# Side-chain changes in a minibinder against a phospholipase/carboxylesterase/thioesterase domain

The binder covers a largely hydrophobic surface, formed by an exposed strand and the loops and helices around it. The target is a phospholipase/carboxylesterase/thioesterase domain-containing protein from Pseudomonadota.

Target sequence: MIARERERGIPASRIVLAGFSQGGAIALHTGLRGEEPLAGIMALSCYLPLATSFGAEASARARQTPIFMAHGLADPIVPHALALQSKMMLETLGYRIEWREYPMPHSVCMEEVQDIAAWLRRVLP

Starting binder, 69 residues: QHPRFRIIFFVSLDFDFDDDDDDDDDGDYDFEVRVFLFGFEDDEDDELVRRVRRKVRRFLSLIYKLLNQ

The predicted pose of the binder on its target:
């Protein structure tokens, strides 16, 4: 799937992987296993299962990919603690994460949209 | 001619975006987007699928507007 997008001549540095809930975990899993850094990974309202061995499989270059993670403090579907644990694990592995929290359940709010836009402005030249 | 950014967005039916109904404009965005809705085909004609796709479009359109400030 990702290989087909790169085959069309779009370099990894212009690809952003994004996802919400299960899709956020997939965006992280897919983006962090690549050989080259992406423009960014946007992982919203999700967590990364501890069973994954990203530390053994992640390339040094992929660790340069900027990551945005955001979560609702009152999320009853994906508990905030799991998302925070995922963020802390990735930071221990050397990833740089912009982390935001909002007073909301399992959702995306308007302040989150504003923070995403600001983040994209910083990571997309 | 112009460089393009590609956003690959993975979603499911639980995608929820808190938006007001006061923004009915069809926003344009200059980046290519591919959306994967797990459990559903791209051509599926389902009200829930259409609603999620509209929420995703509004979300991306607002981001695009903010990027162009």
């Amino acid at each position: 799937m990702i290989a087909r997008e790169r085959e069309r001549g779009i370099p990894a540095s212009r690809i952003v992987l994004a996802g919400f809930s299960q899709g956020g975990a997939i965006a992280l899993h897919t983006g962090l296993r690549g050989e080259e850094p992406l423009a960014g990974i946007m992982a919203l309202s999700c967590y990364l299962p501890l069973a994954t061995s990203f530390g053994a499989e992640a390339s040094a270059r992929a660790r340069q990919t900027p990551i945005f993670m955001a979560h609702g403090l009152a999320d009853p579907i994906v508990p905030h603690a799991l998302a925070l644990q995922s963020k802390m694990m990735l930071e221990t592995l050397g990833y740089r994460i912009e982390w935001r929290e909002y007073p909301m359940p399992h959702s995306v709010c308007m302040e989150e949209v504003q923070d995403i836009a600001a983040w994209l402005r910083r990571v997309l030249p | 001619q112009h460089p393009r950014f590609r956003i690959i967005f993975f979603v499911s039916l639980d995608f929820d975006f808190d938006d007001d109904d006061d923004d009915d404009d069809d926003g344009d965005y200059d980046f290519e987007v591919r959306v994967f809705l797990f459990g559903f085909e791209d051509d599926e004609d389902d009200e829930l699928v259409r609603r999620v796709r509209r929420k995703v479009r509004r979300f991306l359109s607002l981001i695009y507007k903010l990027l162009n400030q």

All structures and effects on binding come from a structure prediction model and are presumably reasonable guesses, not measurements. Each candidate is built on the running best and compared with it. Changes are always in the binder, and target residues are marked as such.

## Candidate 1: L13P, V52T, I63L

L13 and V52 make no steady contact, while helix residue I63 rests on target I116. The changes are predicted to be tolerated, with no clear gain, so the starting design stays. L63 also reaches target V113, A117 and L120, suggesting that this hydrophobic patch accepts either isomer.

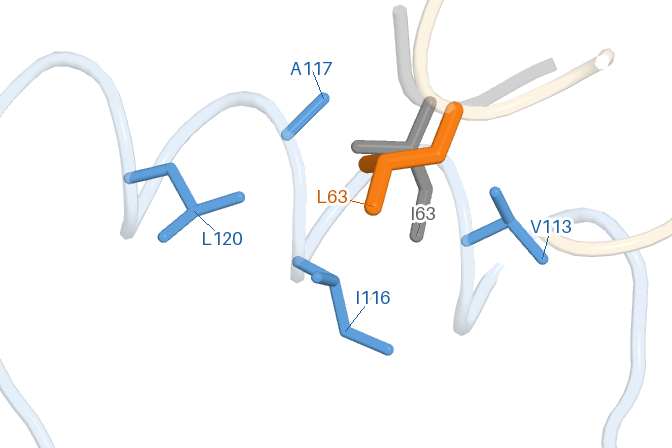
I63L beside target V113, I116, A117 and L120, with the old side chain gray, the new one orange and target residues blue. In every panel, a dashed line is a polar contact in that particular model; the text counts only contacts that most of the models share.

## Candidate 2: F5K, D14L, F15K, D18E

F5 lies against target R14, L124 and P125, and F15 against target F20. D14 hydrogen-bonds to target S21 and H106, and D18 pairs backbones with target V108. This set is predicted to be severely damaging. No reliable binding mode emerges, perhaps because lysines replace two packing rings and leucine cannot form D14's bonds.

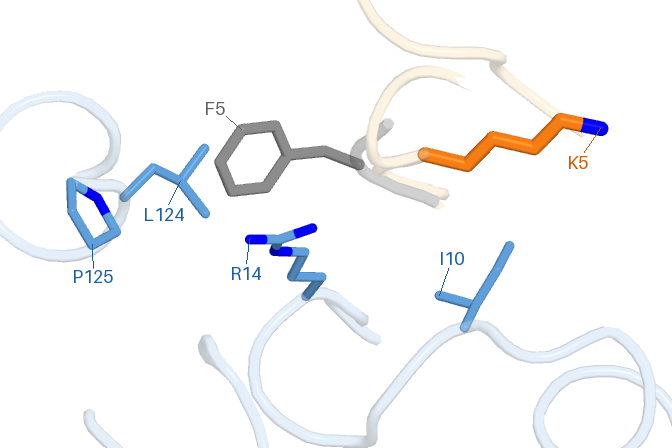
F5K near target R14, L124 and P125, with the variant overlaid on the earlier pose.

## Candidate 3: I7W, F15Y, D16F, N68P

I7 grazes target V16 and A18, F15 touches target F20, D16 bonds to target S107 and V108, and N68 has no regular partner. Heavy damage is predicted. The model cannot place the binder confidently, and the bulkier side chains may crowd the interface.

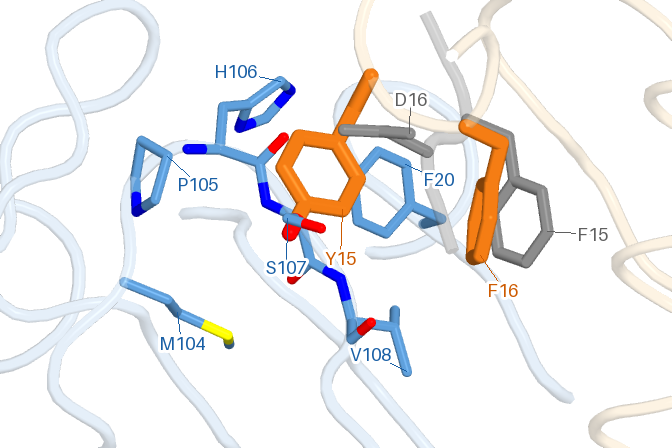
D16F and F15Y near target F20, H106, S107 and V108, overlaid on the earlier pose.

## Candidate 4: S12P, D18E, R58K

S12 and R58 lack steady contacts, and D18 meets target V108 through its backbone. The combination is predicted to be advantageous and becomes the running best. P12 packs against target F20, and the longer E18 hydrogen-bonds to the backbone of target M110. Either could help secure the binder's loop.

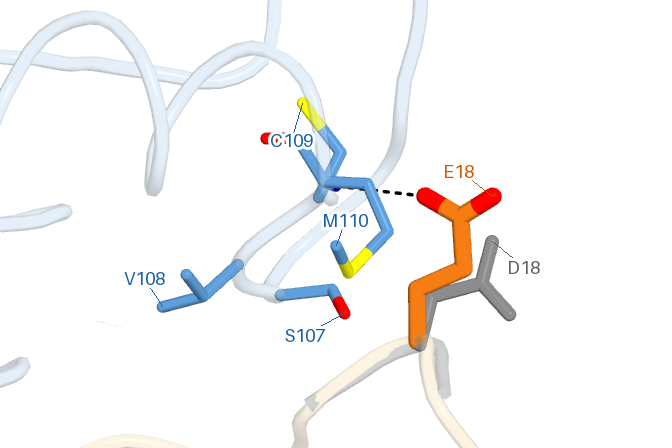
D18E beside target S107, V108, C109 and M110.

## Candidate 5: F5Y, F17L, E18L, R34E

F5 contacts target R14 and L124, F17 and E18 hold the target's V108–M110 stretch, and R34 sits near the like-charged target R8. The candidate is predicted to be strongly damaging. Y5 adds target A39, L17 shifts toward target F20, and E34 approaches the acidic target E5. L18 loses contact and D14's hydrogen bonds disappear, so a loosened loop is a plausible cause.

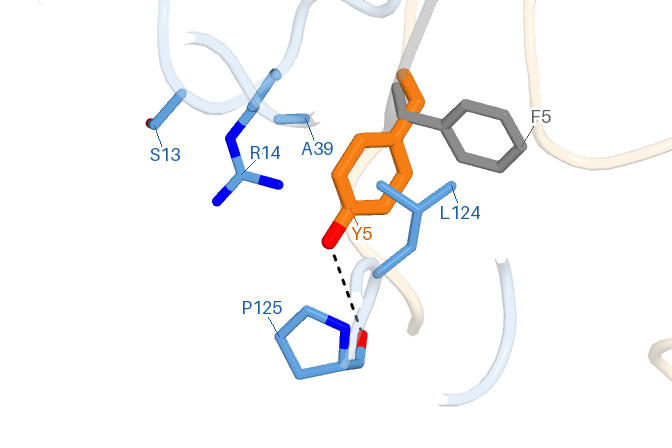
F5Y among target R14, A39, L124 and P125.

## Candidate 6: I8V, I63S, L66P, L67S

I8 pairs with the target strand and touches target L17. I63, L66 and L67 cover the target helix from V113 to R121. The prediction is for severe damage. V8 keeps its pairing and S63 still touches the helix, but P66 and S67 disengage. Lost hydrophobic surface and a helix-breaking proline are the likely reasons.

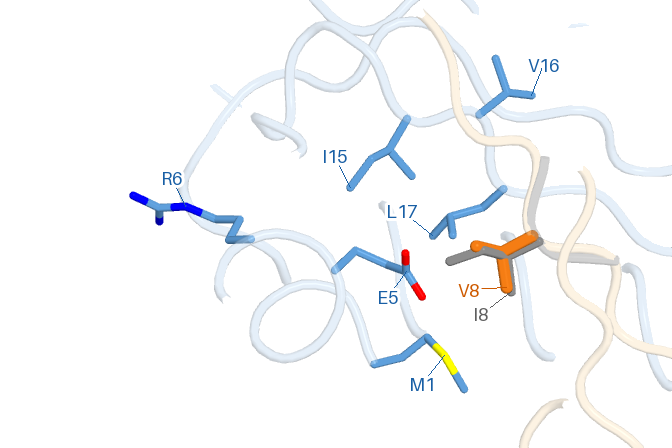
I8V near target E5, V16 and L17.

## Candidate 7: D16T, E32T, R34H, F59L

D16 bonds to target S107 and V108, E32 has no steady partner, R34 neighbors target R8, and F59 covers target V113, I116 and V108. These changes are predicted to be damaging. T16 keeps only the backbone pairing, D14 loses its bonds, and L59 scarcely reaches the target. Leucine may be too small for that patch.

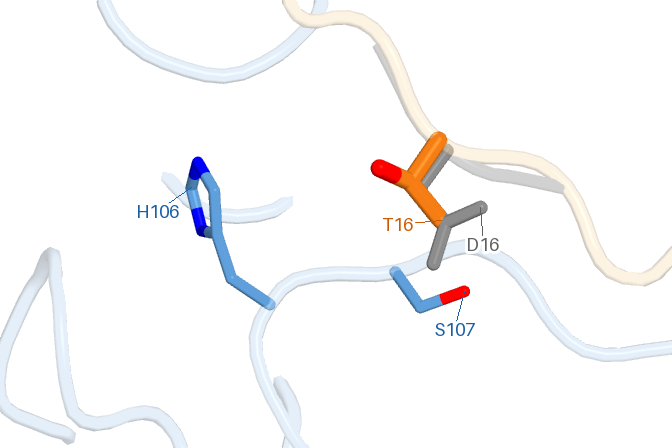
D16T beside target H106 and S107.

## Candidate 8: R6L, D16V, R34E, L62R

R6 touches target I10 and, like R34, lies near target R8. D16 bonds to target S107 and V108, and L62 contacts target M110. An advantageous effect is predicted, and all four changes carry forward. L6 packs against target E5, I10 and I15, while E34 forms salt bridges with target R4 and R8. V16 keeps the backbone bonds, and R62 still touches target M110. Less positive charge near the target's arginines may help, though no change is tested alone.

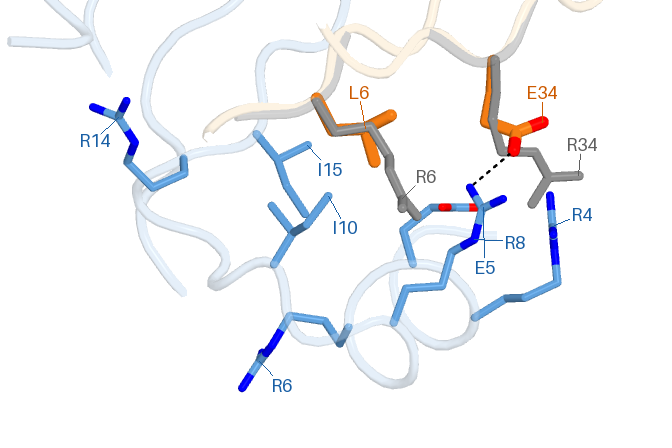
R6L and R34E near target R4, E5, R8, I10 and I15.

## Candidate 9: F9S, F10V, L67F

F9 covers target A18 and G19, F10 lies on target M1, G23, I26 and A27, and L67 meets target A117 and L120. The set is predicted to be highly damaging. S9 touches target G23, V10 only brushes target F20, and F67 shifts toward target R121. Small target residues probably leave space that needs large binder side chains.

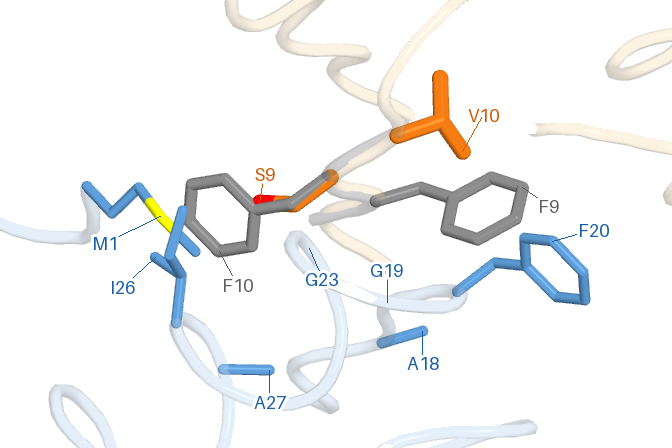
F10V and F9S over target A18, G19, F20, G23, I26 and A27.

## Candidate 10: L6R, V16D, E18D, L48E

L6 touches target E5, I10 and I15, V16 and E18 contact target S107 and V108, and L48 makes no steady contact. The changes are predicted to be tolerated but roughly neutral, leaving the running best in place. R6 forms a salt bridge with target E5, and D16 adds a hydrogen bond to target S107 as D18 loses one. Backbone pairing survives at all three positions and may matter more than these side chains.

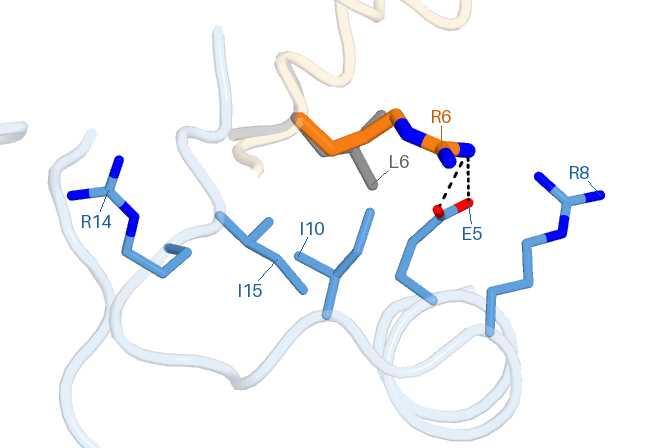
L6R beside target E5, R8, I10 and I15.

## Candidate 11: F5Y, F36L, L67R

F5 rests on target R14 and L124, F36 on target M1, and L67 on target A117 and L120. Together the changes are predicted to be very damaging. Y5 and R67 gain hydrogen bonds to the target's C-terminal backbone, and L36 retains its contact. However, F10 and D14 lose bonds to target F20 and H106, so the added polar contacts may come at the expense of the central fit.

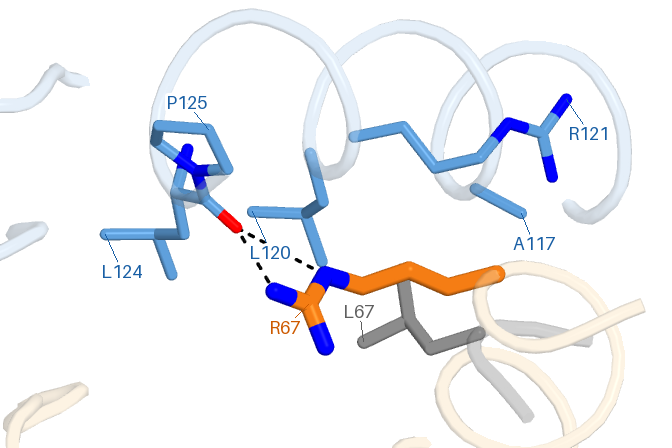
L67R near target A117, L120, R121 and L124.

## Candidate 12: L6E, F36W, F38L

L6 contacts target E5, I10 and I15, F36 touches target M1, and F38 meets target Q22, G23 and I26. This candidate is predicted to be tolerated, without displacing the running best. E6 keeps its backbone pairing despite the nearby charge of target E5, while W36 and L38 preserve most contacts. These positions appear permissive.

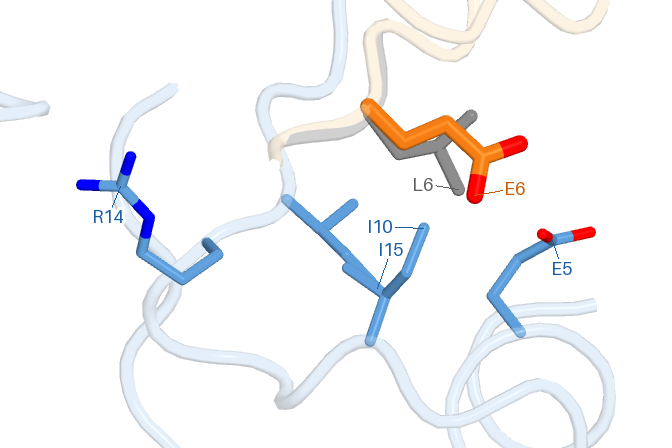
L6E beside target E5, I10, R14 and I15.

## Candidate 13: F5L, L6I, F10L, D19I

F5 touches target R14 and L124, L6 and F10 pair along the target strand, and D19 contacts target M110. A strongly damaging effect is predicted. L5 loses target R14, I6 loses target I15, and I19 hardly touches the target, while L10 keeps every partner. Such modest losses do not fully explain the result, though leucine may cover less surface than the rings did.

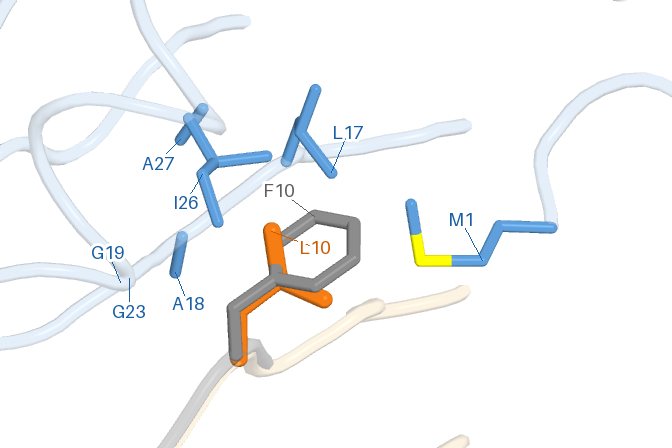
F10L against target M1, G23, I26 and A27.

## Candidate 14: R4V, L6Q, D14P, L67Y

R4 and L6 make backbone bonds to target R14, D14 bonds to target S21 and H106, and L67 rests on target A117 and L120. The outcome is predicted to be damaging. V4 and Q6 keep their backbone bonds, and Y67 reaches target L124. P14 loses contact and V16 unpairs from target V108, suggesting a disturbed loop.

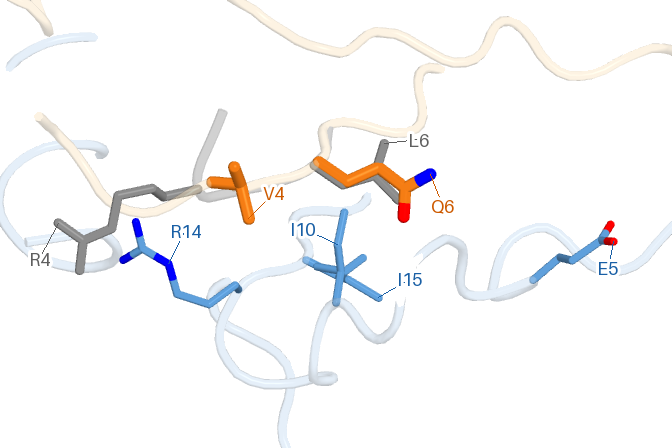
L6Q and R4V near target E5, I10, R14 and I15.

## Candidate 15: L6A, F9Y, F17I, E18D

L6 contacts target E5, I10 and I15, F9 covers target A18 and G19, and F17 and E18 grip the target loop around V108. The model predicts severe damage. A6 and Y9 retain most partners, but I17 and D18 both detach. Since D18 appears in a tolerated candidate, the branched I17 or the hydroxyl of Y9 is a likelier cause.

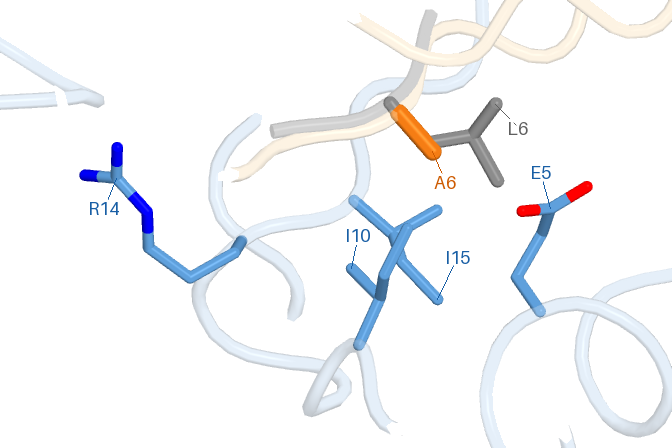
L6A beside target E5, I10, R14 and I15.

## Candidate 16: I8V, F17L, F36K, F38V

I8 touches target M1 and L17, and F17 touches target V108, M110 and V113. F36 meets target M1, and F38 meets target Q22, G23 and I26. This combination is predicted to be advantageous and is the new running best. K36 forms a salt bridge with target E5, while the other three make fewer contacts. The charge pair may explain the gain. I8V and F17L evidently need not be harmful, despite their earlier appearances.

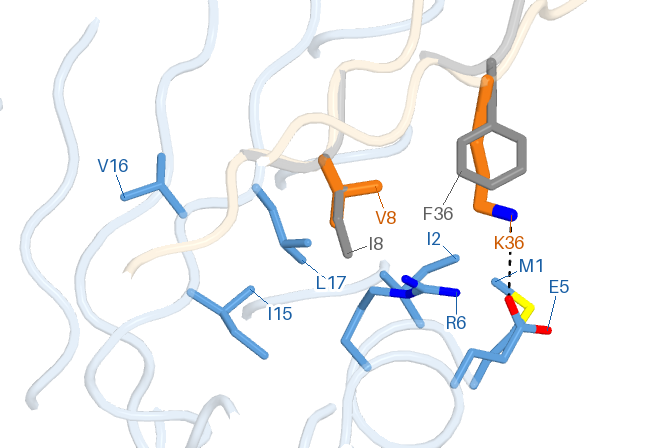
I8V and F36K near target M1, E5, V16 and L17.

## Candidate 17: F9Y, P12N, D14F, K36N

F9 covers target A18 and G19, P12 touches target F20, D14 bonds to target S21 and H106, and K36 pairs with target E5. The changes are predicted to be severely damaging. No dependable pose results, possibly because the loop's polar anchor and the salt bridge are removed together.

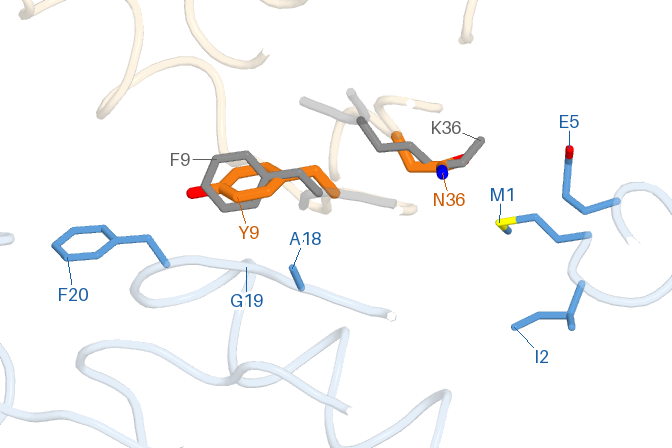
F9Y and K36N near target E5, A18, G19 and F20, overlaid on the earlier pose.

## Candidate 18: R4E, F5Q, E34F, F59Q

R4 touches target I10 and R14, F5 lies on target R14 and L124, E34 neighbors target E5, and F59 covers target V108, V113 and I116. The predicted effect is highly damaging. The binder's placement becomes uncertain, plausibly because polar glutamines replace rings on two separate packing surfaces.

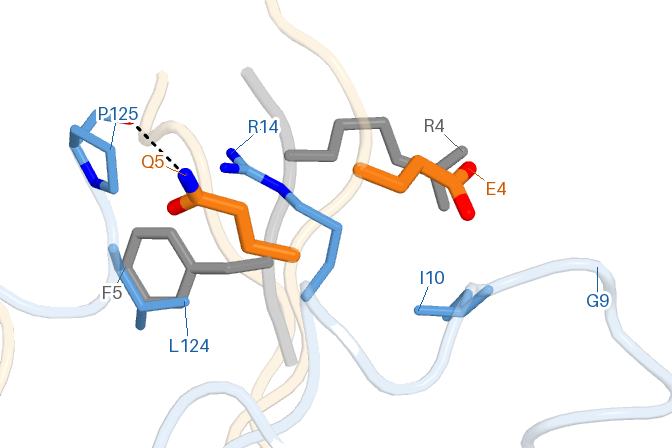
F5Q and R4E near target I10, R14, L124 and P125, overlaid on the earlier pose.

## The final design and what the target favors

Candidate 16 is the best overall and combines the changes of candidates 4, 8 and 16. Its interface is modelled with confidence, and it is predicted to be strongly advantageous relative to the start.

Final binder: QHPRFLIVFFVPLDFVLEDDDDDDDDGDYDFEVEVKLVGFEDDEDDELVRRVRRKVRKFLSRIYKLLNQ

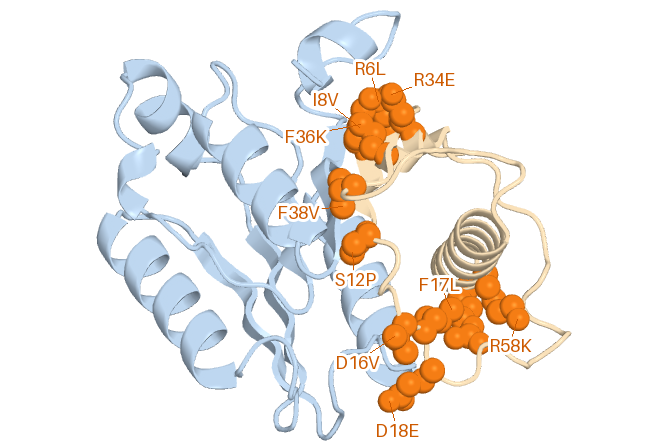
The final complex, with the target pale blue, the binder pale orange and side chains that differ from the start as orange spheres.

The predictions favor a binder strand whose positions 6, 8 and 10 pair with the target backbone from R14 to F20, and a loop whose positions 16 and 18 pair with target V108. Phenylalanine is favored at binder positions 5, 9, 10, 15 and 59, and aspartate at 14, facing target S21 and H106. The binder helix should present aliphatic side chains at 63, 66 and 67 to the target's V113–L120 face.

Proline at 12, an acidic residue at 18 and lysine at 36, near target E5, also suit the modelled interface. Position 6 accepts leucine, arginine or glutamate, and position 16 accepts valine or aspartate. The predictions disfavor shrinking the key phenylalanines or making them polar, removing D14, and putting proline or polar residues on the helix's contact face at 66 and 67. Because every candidate combines several changes, each single-position preference remains an inference.